# Designing a minibinder against a DUF402 domain-containing protein

The target is a DUF402 domain-containing protein from Chloroflexota.

Target sequence: MPGMNELTIYKCDAHGKVIWQYQGQVSSREGSIIVVISYFNREDTPFQGIVFKTNDRFIETFYTDRWYNMFEIHDREDGHIKGWYCNIGRPAELKGKSGLFYEDLALDLWVTPDGTQQVLDEDEFYALKLDNDTQAQALAGLAQVQEFFYCKFKA

Starting binder sequence: MSYKPYDLEELERIGESGDREKFFDEALDVAYAIMYVVRRNNPDNAEKAYKELFSDPEFQKLLRLVAKYANPEQIEEFFEAIREFFQ

This is the structural model for those sequences.
Amino acid sequence: MPGMNELTIYKCDAHGKVIWQYQGQVSSREGSIIVVISYFNREDTPFQGIVFKTNDRFIETFYTDRWYNMFEIHDREDGHIKGWYCNIGRPAELKGKSGLFYEDLALDLWVTPDGTQQVLDEDEFYALKLDNDTQAQALAGLAQVQEFFYCKFKA
Amino acid sequence: MSYKPYDLEELERIGESGDREKFFDEALDVAYAIMYVVRRNNPDNAEKAYKELFSDPEFQKLLRLVAKYANPEQIEEFFEAIREFFQ
Repeated sequence: MPGMNELTIYKCDAHGKVIWQYQGQVSSREGSIIVVISYFNREDTPFQGIVFKTNDRFIETFYTDRWYNMFEIHDREDGHIKGWYCNIGRPAELKGKSGLFYEDLALDLWVTPDGTQQVLDEDEFYALKLDNDTQAQALAGLAQVQEFFYCKFKA
Repeated sequence: MSYKPYDLEELERIGESGDREKFFDEALDVAYAIMYVVRRNNPDNAEKAYKELFSDPEFQKLLRLVAKYANPEQIEEFFEAIREFFQ
């Protein structure tokens, strides 16, 4: 069983099947917003010209009322921000004693430290053939998180 | 990440190894993964979801493993977790 301030994060595919799980420490929980701290638990993984290193620190913001999350990634050695990885998916749900579930809809936004945005896996997203309402919500979620970062980097 | 979502064959091997705490933690993860799908498929009818859960072949296999390898306190906790999930 996870500890008192710990959540098990269950990443689900578009059909609700759990495809990945990990532990994270709850940093804050206010209203619809849950912030979890976790550490990258894989071998060094190349991604978009950078490397996600084992034990890189992920500050993960989940929303129970938005169709995206935001993972802010910090280098394990000097703490610099490597970027933001945002999954587009159904709002997070807290279930059971310490479970957080989210359904990933394949669509992602990668934001580099200078604010450059890249939409990832659009072809995979459309191949899911989601019903019209779900697809519209996912695309609205993408637009919302894009607007958030656009405004962040204009300030 | 090195951890897979669930694998009933691996869970059985853990049970056979005698590591009761690891067995139970993994069994709960498997239960949550199955229950999530069943509840998701029945969002407005918890009674139907509960019946479908106990008819699911993978969940029945999980129950058999829990009965075999978990201690009585863990078994009680397992069923309480199921009830709480469907609340």

All structures and outcomes here are model predictions, and none has been checked by experiment.

## Tyrosine 32 to histidine and arginine 40 to tyrosine

What this mutant does to predicted binding, relative to the starting design, is reduce it sharply. Both positions lie in the binder's second helix. Tyr32 originally packs against target Tyr10, while Arg40 forms a salt bridge with target Glu103 and hydrogen bonds to the backbone of target Ala14. The mutant cannot be placed reliably. Losing the charge pair is a plausible cause, though the smaller ring at 32 may contribute.

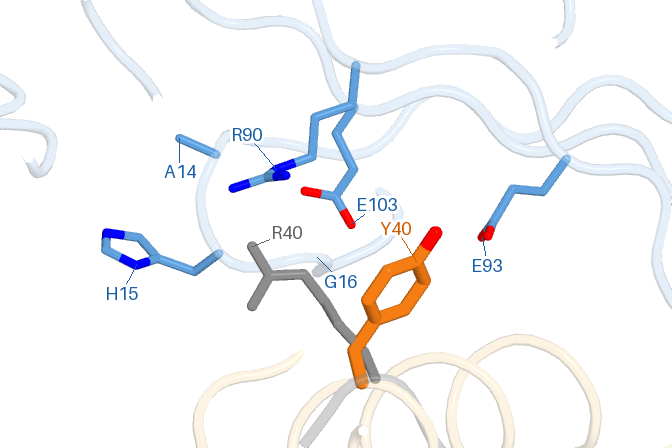
Arginine 40 to tyrosine, overlaid on the earlier design's pose, with the old side chain gray, the new one orange and target residues including Ala14 and Glu103 blue. Here and below, any dashes link polar atoms that lie close in one sampled model; a bond that most other predictions lack is treated as absent in the text.

## Leucine 28 to arginine and phenylalanine 85 to histidine

The sequence containing these mutations is predicted to bind much more loosely, with no dependable pose. Binder Leu28 only grazes target Met1, whereas Phe85, in the fifth helix, rests against target Lys95 and Phe101. Histidine is smaller and more polar, so it may cover that greasy patch poorly, but the new arginine could also be responsible.

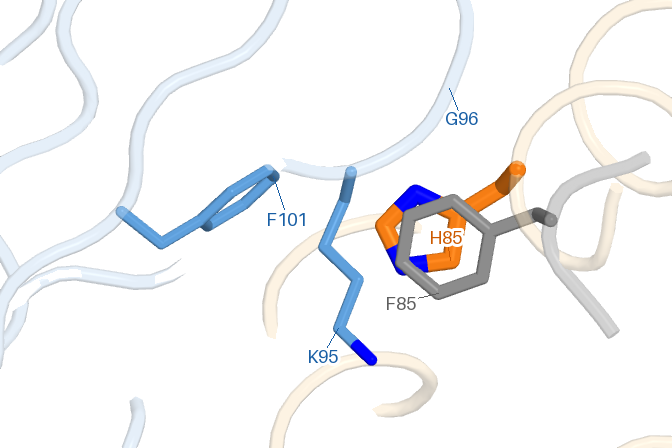
Phenylalanine 85 to histidine, with target Lys95, Gly96 and Phe101.

## Tyrosine 3 to glutamine and arginine 39 to tyrosine

Bottom line on this pair: improved predicted binding. In the binder's N-terminal loop, Gln3 packs against target Trp20, which Tyr3 only brushed. In the second helix, Arg39 had no lasting partner, but Tyr39 hydrogen bonds to target Glu93 and packs against it and target Lys95. Tyrosine plausibly suits this spot because its ring can lie along their carbon chains while its hydroxyl meets the carboxylate. This mutant becomes the working design.

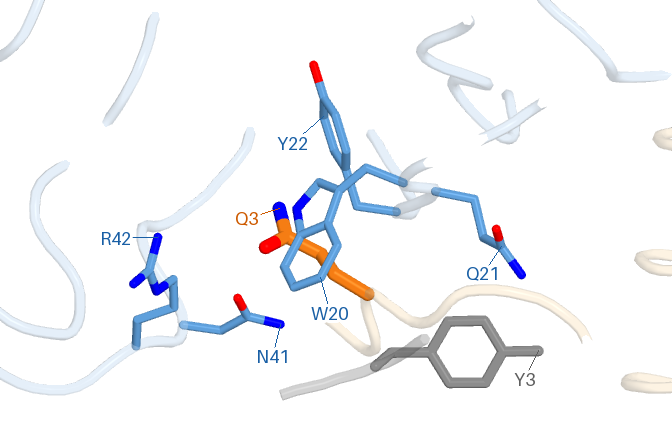
Tyrosine 3 to glutamine, with target Trp20, Gln21 and Tyr22.

## Serine 2 to tyrosine and arginine 40 to serine

In simulations of the complex, this mutant is predicted to bind far less favorably than the working design and finds no convincing position. Binder Ser2 had only skimmed target Gln21. Serine at 40 is uncharged and probably too short to reach from target Ala14 to Glu103 as arginine does, although the added bulk at position 2 cannot be ruled out.

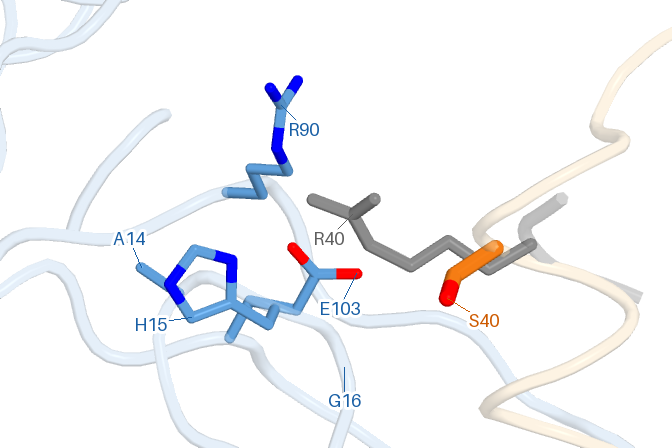
Arginine 40 to serine, with target Ala14, His15 and Glu103.

## Alanine 33 to arginine and tyrosine 39 to arginine

Here's the takeaway for this mutant: predicted binding deteriorates. Restoring arginine at binder position 39 gives up the contacts with target Glu93 and Lys95, which supports a role for the tyrosine. Binder Arg33 keeps alanine's contact with target Val18 and also reaches target Tyr10. Meanwhile, binder Tyr32 leaves that ring for target Gly96 and Lys97, perhaps crowded out by its larger neighbor.

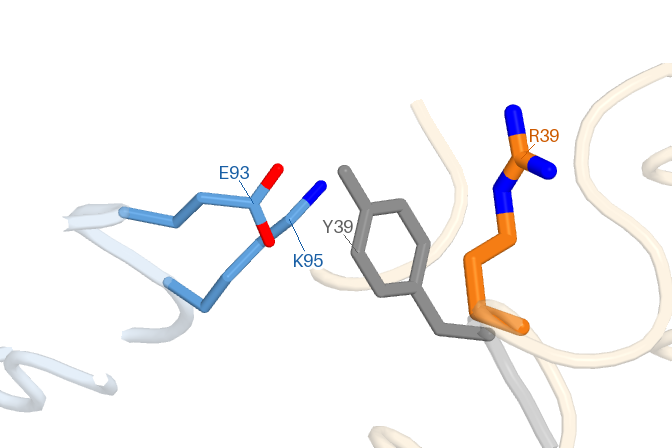
Tyrosine 39 to arginine, with target Glu93 and Lys95.

## Methionine 1 to glutamine and phenylalanine 85 to isoleucine

These mutations greatly reduce predicted binding, and the model cannot settle on a complex. In the working design, binder Met1 lies against target Gln23. Binder Phe85 packs on target Lys95 and Phe101, and its backbone hydrogen bonds to that lysine. Isoleucine is hydrophobic but lacks a broad, flat face, so shape may matter here as well as greasiness.

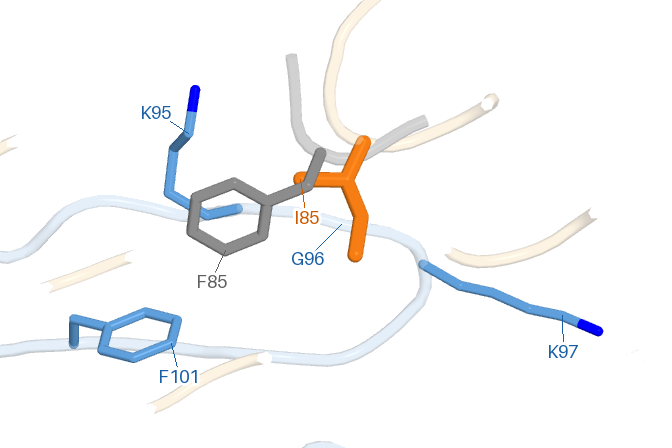
Phenylalanine 85 to isoleucine, overlaid on the earlier design's pose, with target Lys95 and Phe101.

## Proline 5 to alanine and phenylalanine 85 to valine

The sequence carrying this pair is expected to bind far more loosely, again without a trustworthy pose. Binder Pro5 makes only glancing contact with target Ile19, though alanine could loosen the loop. Valine at 85 offers even less surface than isoleucine to target Lys95 and Phe101. Phe85 is the common thread with the earlier histidine and isoleucine mutants, making it the likelier explanation.

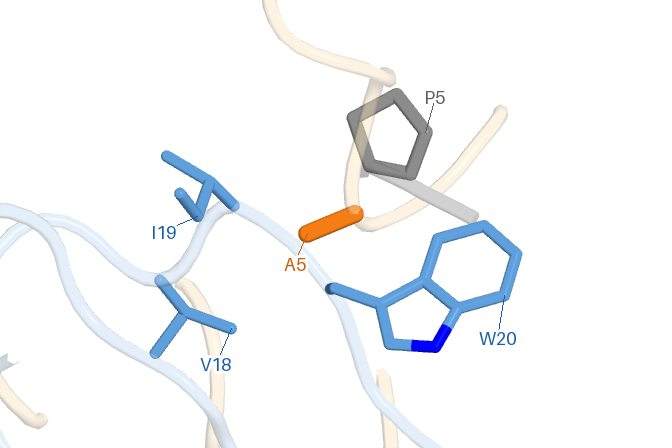
Proline 5 to alanine, with target Val18, Ile19 and Trp20.

## Tyrosine 39 to isoleucine and arginine 40 to glutamine

Bottom line on these neighboring mutations: much poorer predicted binding. No reliable complex emerges, but the chemistry suggests why. Binder Ile39 has no hydroxyl to offer target Glu93, and binder Gln40, although it can hydrogen bond, has no charge to pair with target Glu103. The mutant thus removes the partners of adjacent acidic residues together.

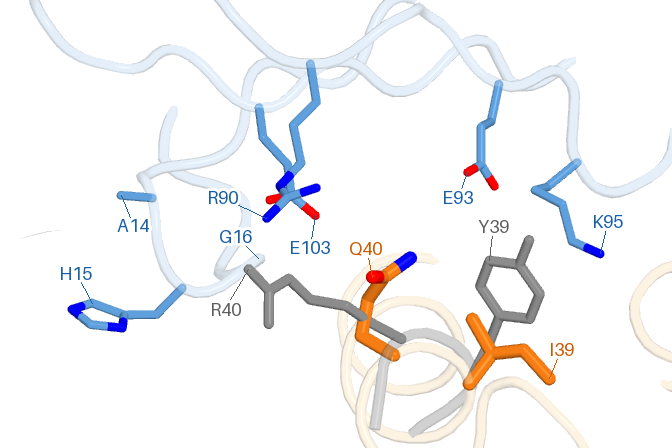
Tyrosine 39 to isoleucine and arginine 40 to glutamine, overlaid on the earlier design's pose, with target Glu93, Lys95 and Glu103.

## Lysine 4 to glutamate and arginine 40 to methionine

In simulations, this mutant is predicted to bind less favorably than the working design. Binder Glu4 picks up packing against target Trp20, where lysine had no steady contact. Binder Met40, however, loses the salt bridge to target Glu103 and the hydrogen bond to target Ala14. Binder Tyr36 also switches its hydrogen bond from target Glu103 to Glu93. Methionine escapes arginine's possible repulsion from nearby target Arg90, but that apparently does not compensate.

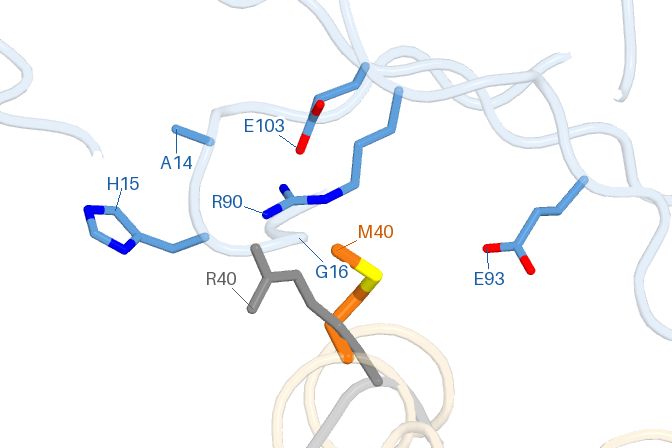
Arginine 40 to methionine, with target Ala14, Arg90, Glu93 and Glu103.

## Aspartate 29 to histidine and valine 37 to tyrosine

The takeaway here is that predicted binding improves. Both positions sit in the binder's second helix. His29 keeps aspartate's hydrogen bond to target Tyr10 and adds packing against target Thr8 and Gln21. Tyr37 lies against the target loop at Gly16 and Lys17, which valine scarcely reached. Both rings seem to fill unused space, though their contributions cannot be separated. This mutant is the new working design.

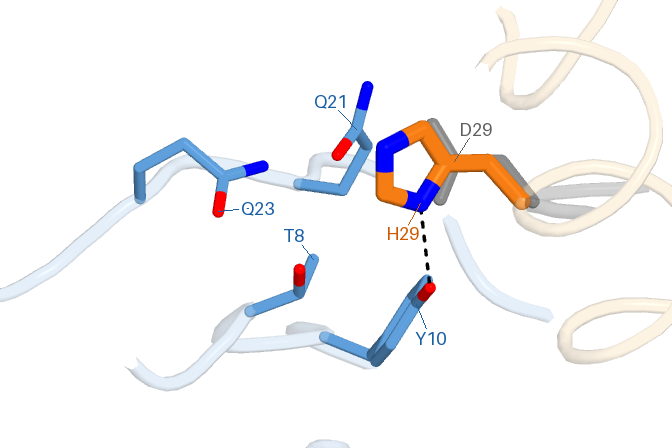
Aspartate 29 to histidine, with target Thr8, Tyr10 and Gln21.

## Glutamine 3 to leucine and arginine 40 to methionine

What this mutant does to predicted binding is cut it substantially. Binder Leu3 loses glutamine's packing against target Trp20, and binder Met40 retains only a contact with target Gly16. Binder Tyr36 again abandons target Glu103 for Glu93, suggesting that Arg40 helps organize its neighbor's interactions as well as making its own.

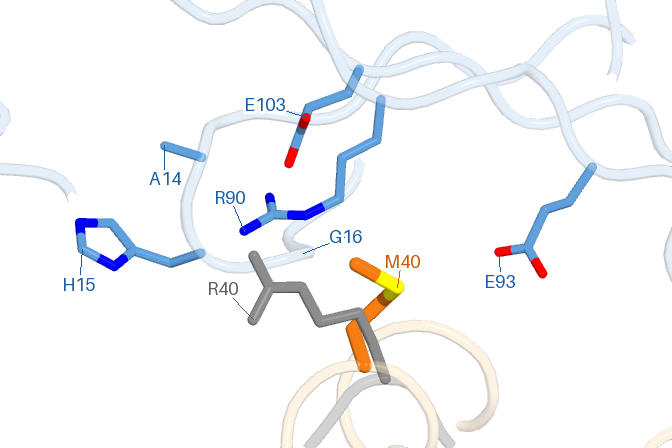
Arginine 40 to methionine, with target Gly16, Glu93 and Glu103.

## Proline 5 to aspartate and glutamate 84 to proline

The sequence containing these mutations is predicted to bind much more loosely, and the model gives it no credible pose. Binder Pro5 has been packing against target Val18 and Ile19, a nonpolar patch likely to disfavor a carboxylate. Binder Glu84 hardly meets target Lys97, but proline there could distort the fifth helix just before Phe85. Either mutation could explain the loss.

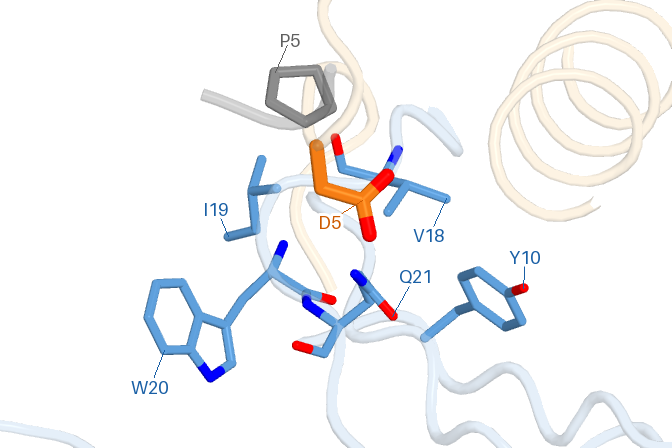
Proline 5 to aspartate, overlaid on the earlier design's pose, with target Val18 and Ile19.

## Lysine 4 to arginine and proline 5 to leucine

Bottom line on these loop mutations: improved predicted binding. Binder Arg4 packs against target Trp20, whereas lysine only brushed target Ile19. Binder Leu5 keeps proline's contact with target Val18 and trades target Ile19 for Gln21. Binder Ser2 also gains hydrogen bonds to target Trp20 and Asn41. Removing proline's backbone constraint while keeping a hydrophobic side chain may let the loop settle along the target strand. Both mutations are carried into the working design.

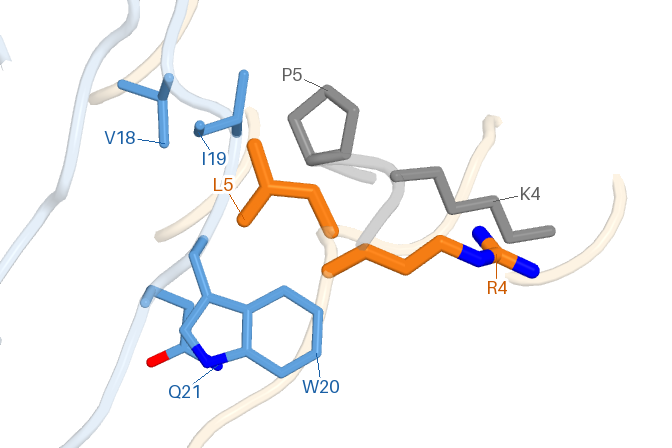
Lysine 4 to arginine and proline 5 to leucine, with target Val18, Ile19, Trp20 and Gln21.

## Glutamine 3 to asparagine and arginine 40 to methionine

In simulations, this mutant is predicted to bind far less favorably than the working design. Binder Asn3 preserves the backbone-to-backbone hydrogen bond with target Gln21 and adds a bond to target Asn41, although binder Ser2 loses its own bond there. The larger disruption appears to be at binder position 40, where methionine again forfeits the links to target Ala14 and Glu103, and binder Tyr36 turns to target Glu93.

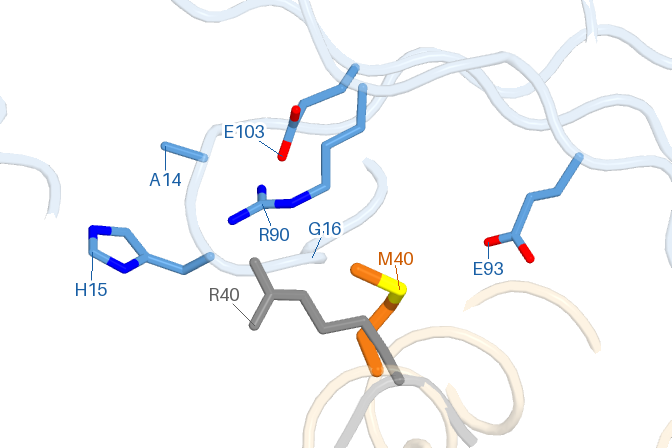
Arginine 40 to methionine, with target Ala14, His15 and Glu103.

## Leucine 28 to glutamate and histidine 29 to isoleucine

Here's the takeaway for this pair: predicted binding weakens. Binder Leu28 had packed against target Met1, but glutamate merely grazes target Tyr10. Binder Ile29 keeps contact with target Gln21 while losing histidine's contacts with target Thr8 and Tyr10, including the hydrogen bond. Binder Ser2 also lets go of target Trp20 and Asn41. Placing a charge where leucine met methionine may account for part of the loss.

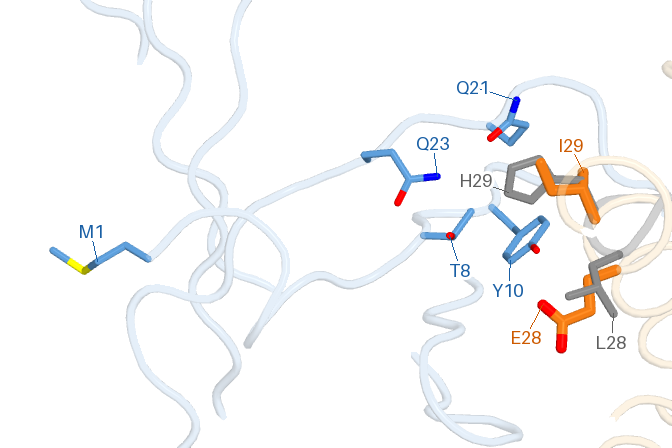
Leucine 28 to glutamate and histidine 29 to isoleucine, with target Met1, Thr8, Tyr10 and Gln21.

## Serine 2 to glycine and histidine 29 to isoleucine

What this mutant does to predicted binding is essentially nothing. Binder Gly2 keeps the backbone hydrogen bond to target Asn41 but loses serine's contacts with target Trp20 and Tyr22, while binder Met1 gains packing on target Tyr22 and Phe58. Binder Ile29 packs against target Tyr10 and Gln21 without hydrogen bonding. Histidine therefore seems replaceable, which points toward Glu28 as the previous mutant's problem. The working design stays unchanged.

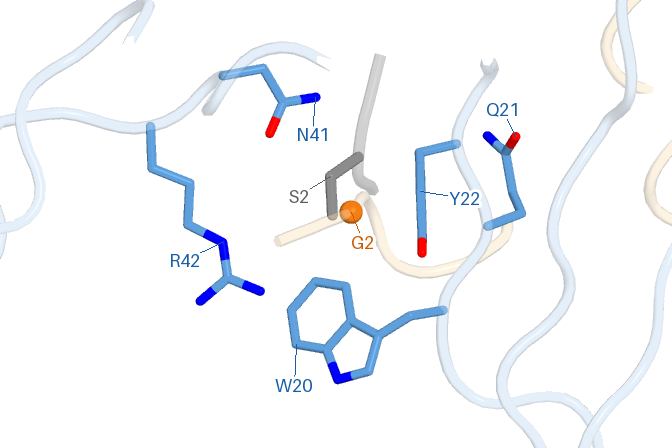
Serine 2 to glycine, with target Trp20, Tyr22 and Asn41.

## Leucine 5 to isoleucine and aspartate 25 to valine

The sequence with these mutations is predicted to bind about as tightly as the working design. Binder Ile5 packs against target Val18 and Gln21, just as leucine does. Binder Val25, in the second helix, loses aspartate's hydrogen bond to the backbone of target Met1, and binder Ser2 loses its bond to target Trp20. Neither bond appears essential, perhaps because water can substitute. The mutations are not kept.

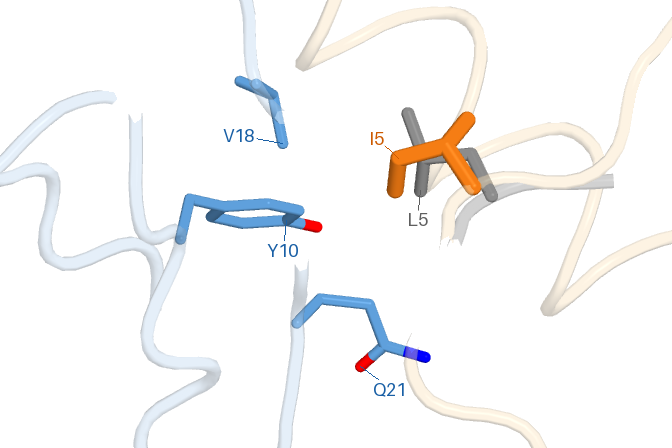
Leucine 5 to isoleucine, with target Tyr10, Val18 and Gln21.

## What this target wants from a binder

The best design overall carries Gln3, Arg4, Leu5, His29, Tyr37 and Tyr39 in place of the starting residues. It is predicted to bind far better than the start, with a confidently modelled interface.

Final binder sequence: MSQRLYDLEELERIGESGDREKFFDEALHVAYAIMYYVYRNNPDNAEKAYKELFSDPEFQKLLRLVAKYANPEQIEEFFEAIREFFQ

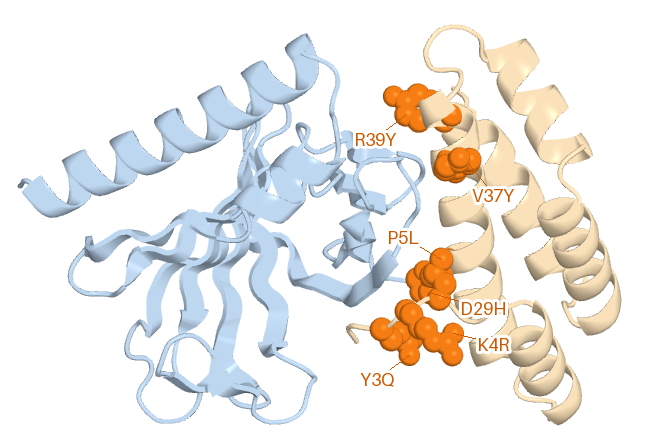
The final complex, with the target pale blue, the binder pale orange and side chains that differ from the start as orange spheres.

The predictions most consistently favor arginine at binder position 40, pairing with target Glu103 and the Ala14 backbone, and phenylalanine at 85, against target Lys95 and Phe101. Every mutant replacing either is predicted to fare worse, although each also carries another mutation.

Along the binder's second helix, they favor rings that can pack and often hydrogen bond: Tyr32 at target Tyr10, Tyr36 at target Phe101 and Glu103, Tyr37 over target Gly16 and Lys17, and Tyr39 at target Glu93 and Lys95. Position 29 accommodates histidine or, in one setting, isoleucine.

In the binder's N-terminal loop, the favored arrangement has Gln3 bonding through its backbone to target Gln21, Arg4 against target Trp20, and leucine or isoleucine at 5 against target Val18. Binder positions 2 and 25 appear more forgiving.

The predictions argue against uncharged residues at binder position 40 and smaller or polar ones at 85. More tentatively, they also disfavor charge at 5 or 28, bulk at 33 and proline at 84.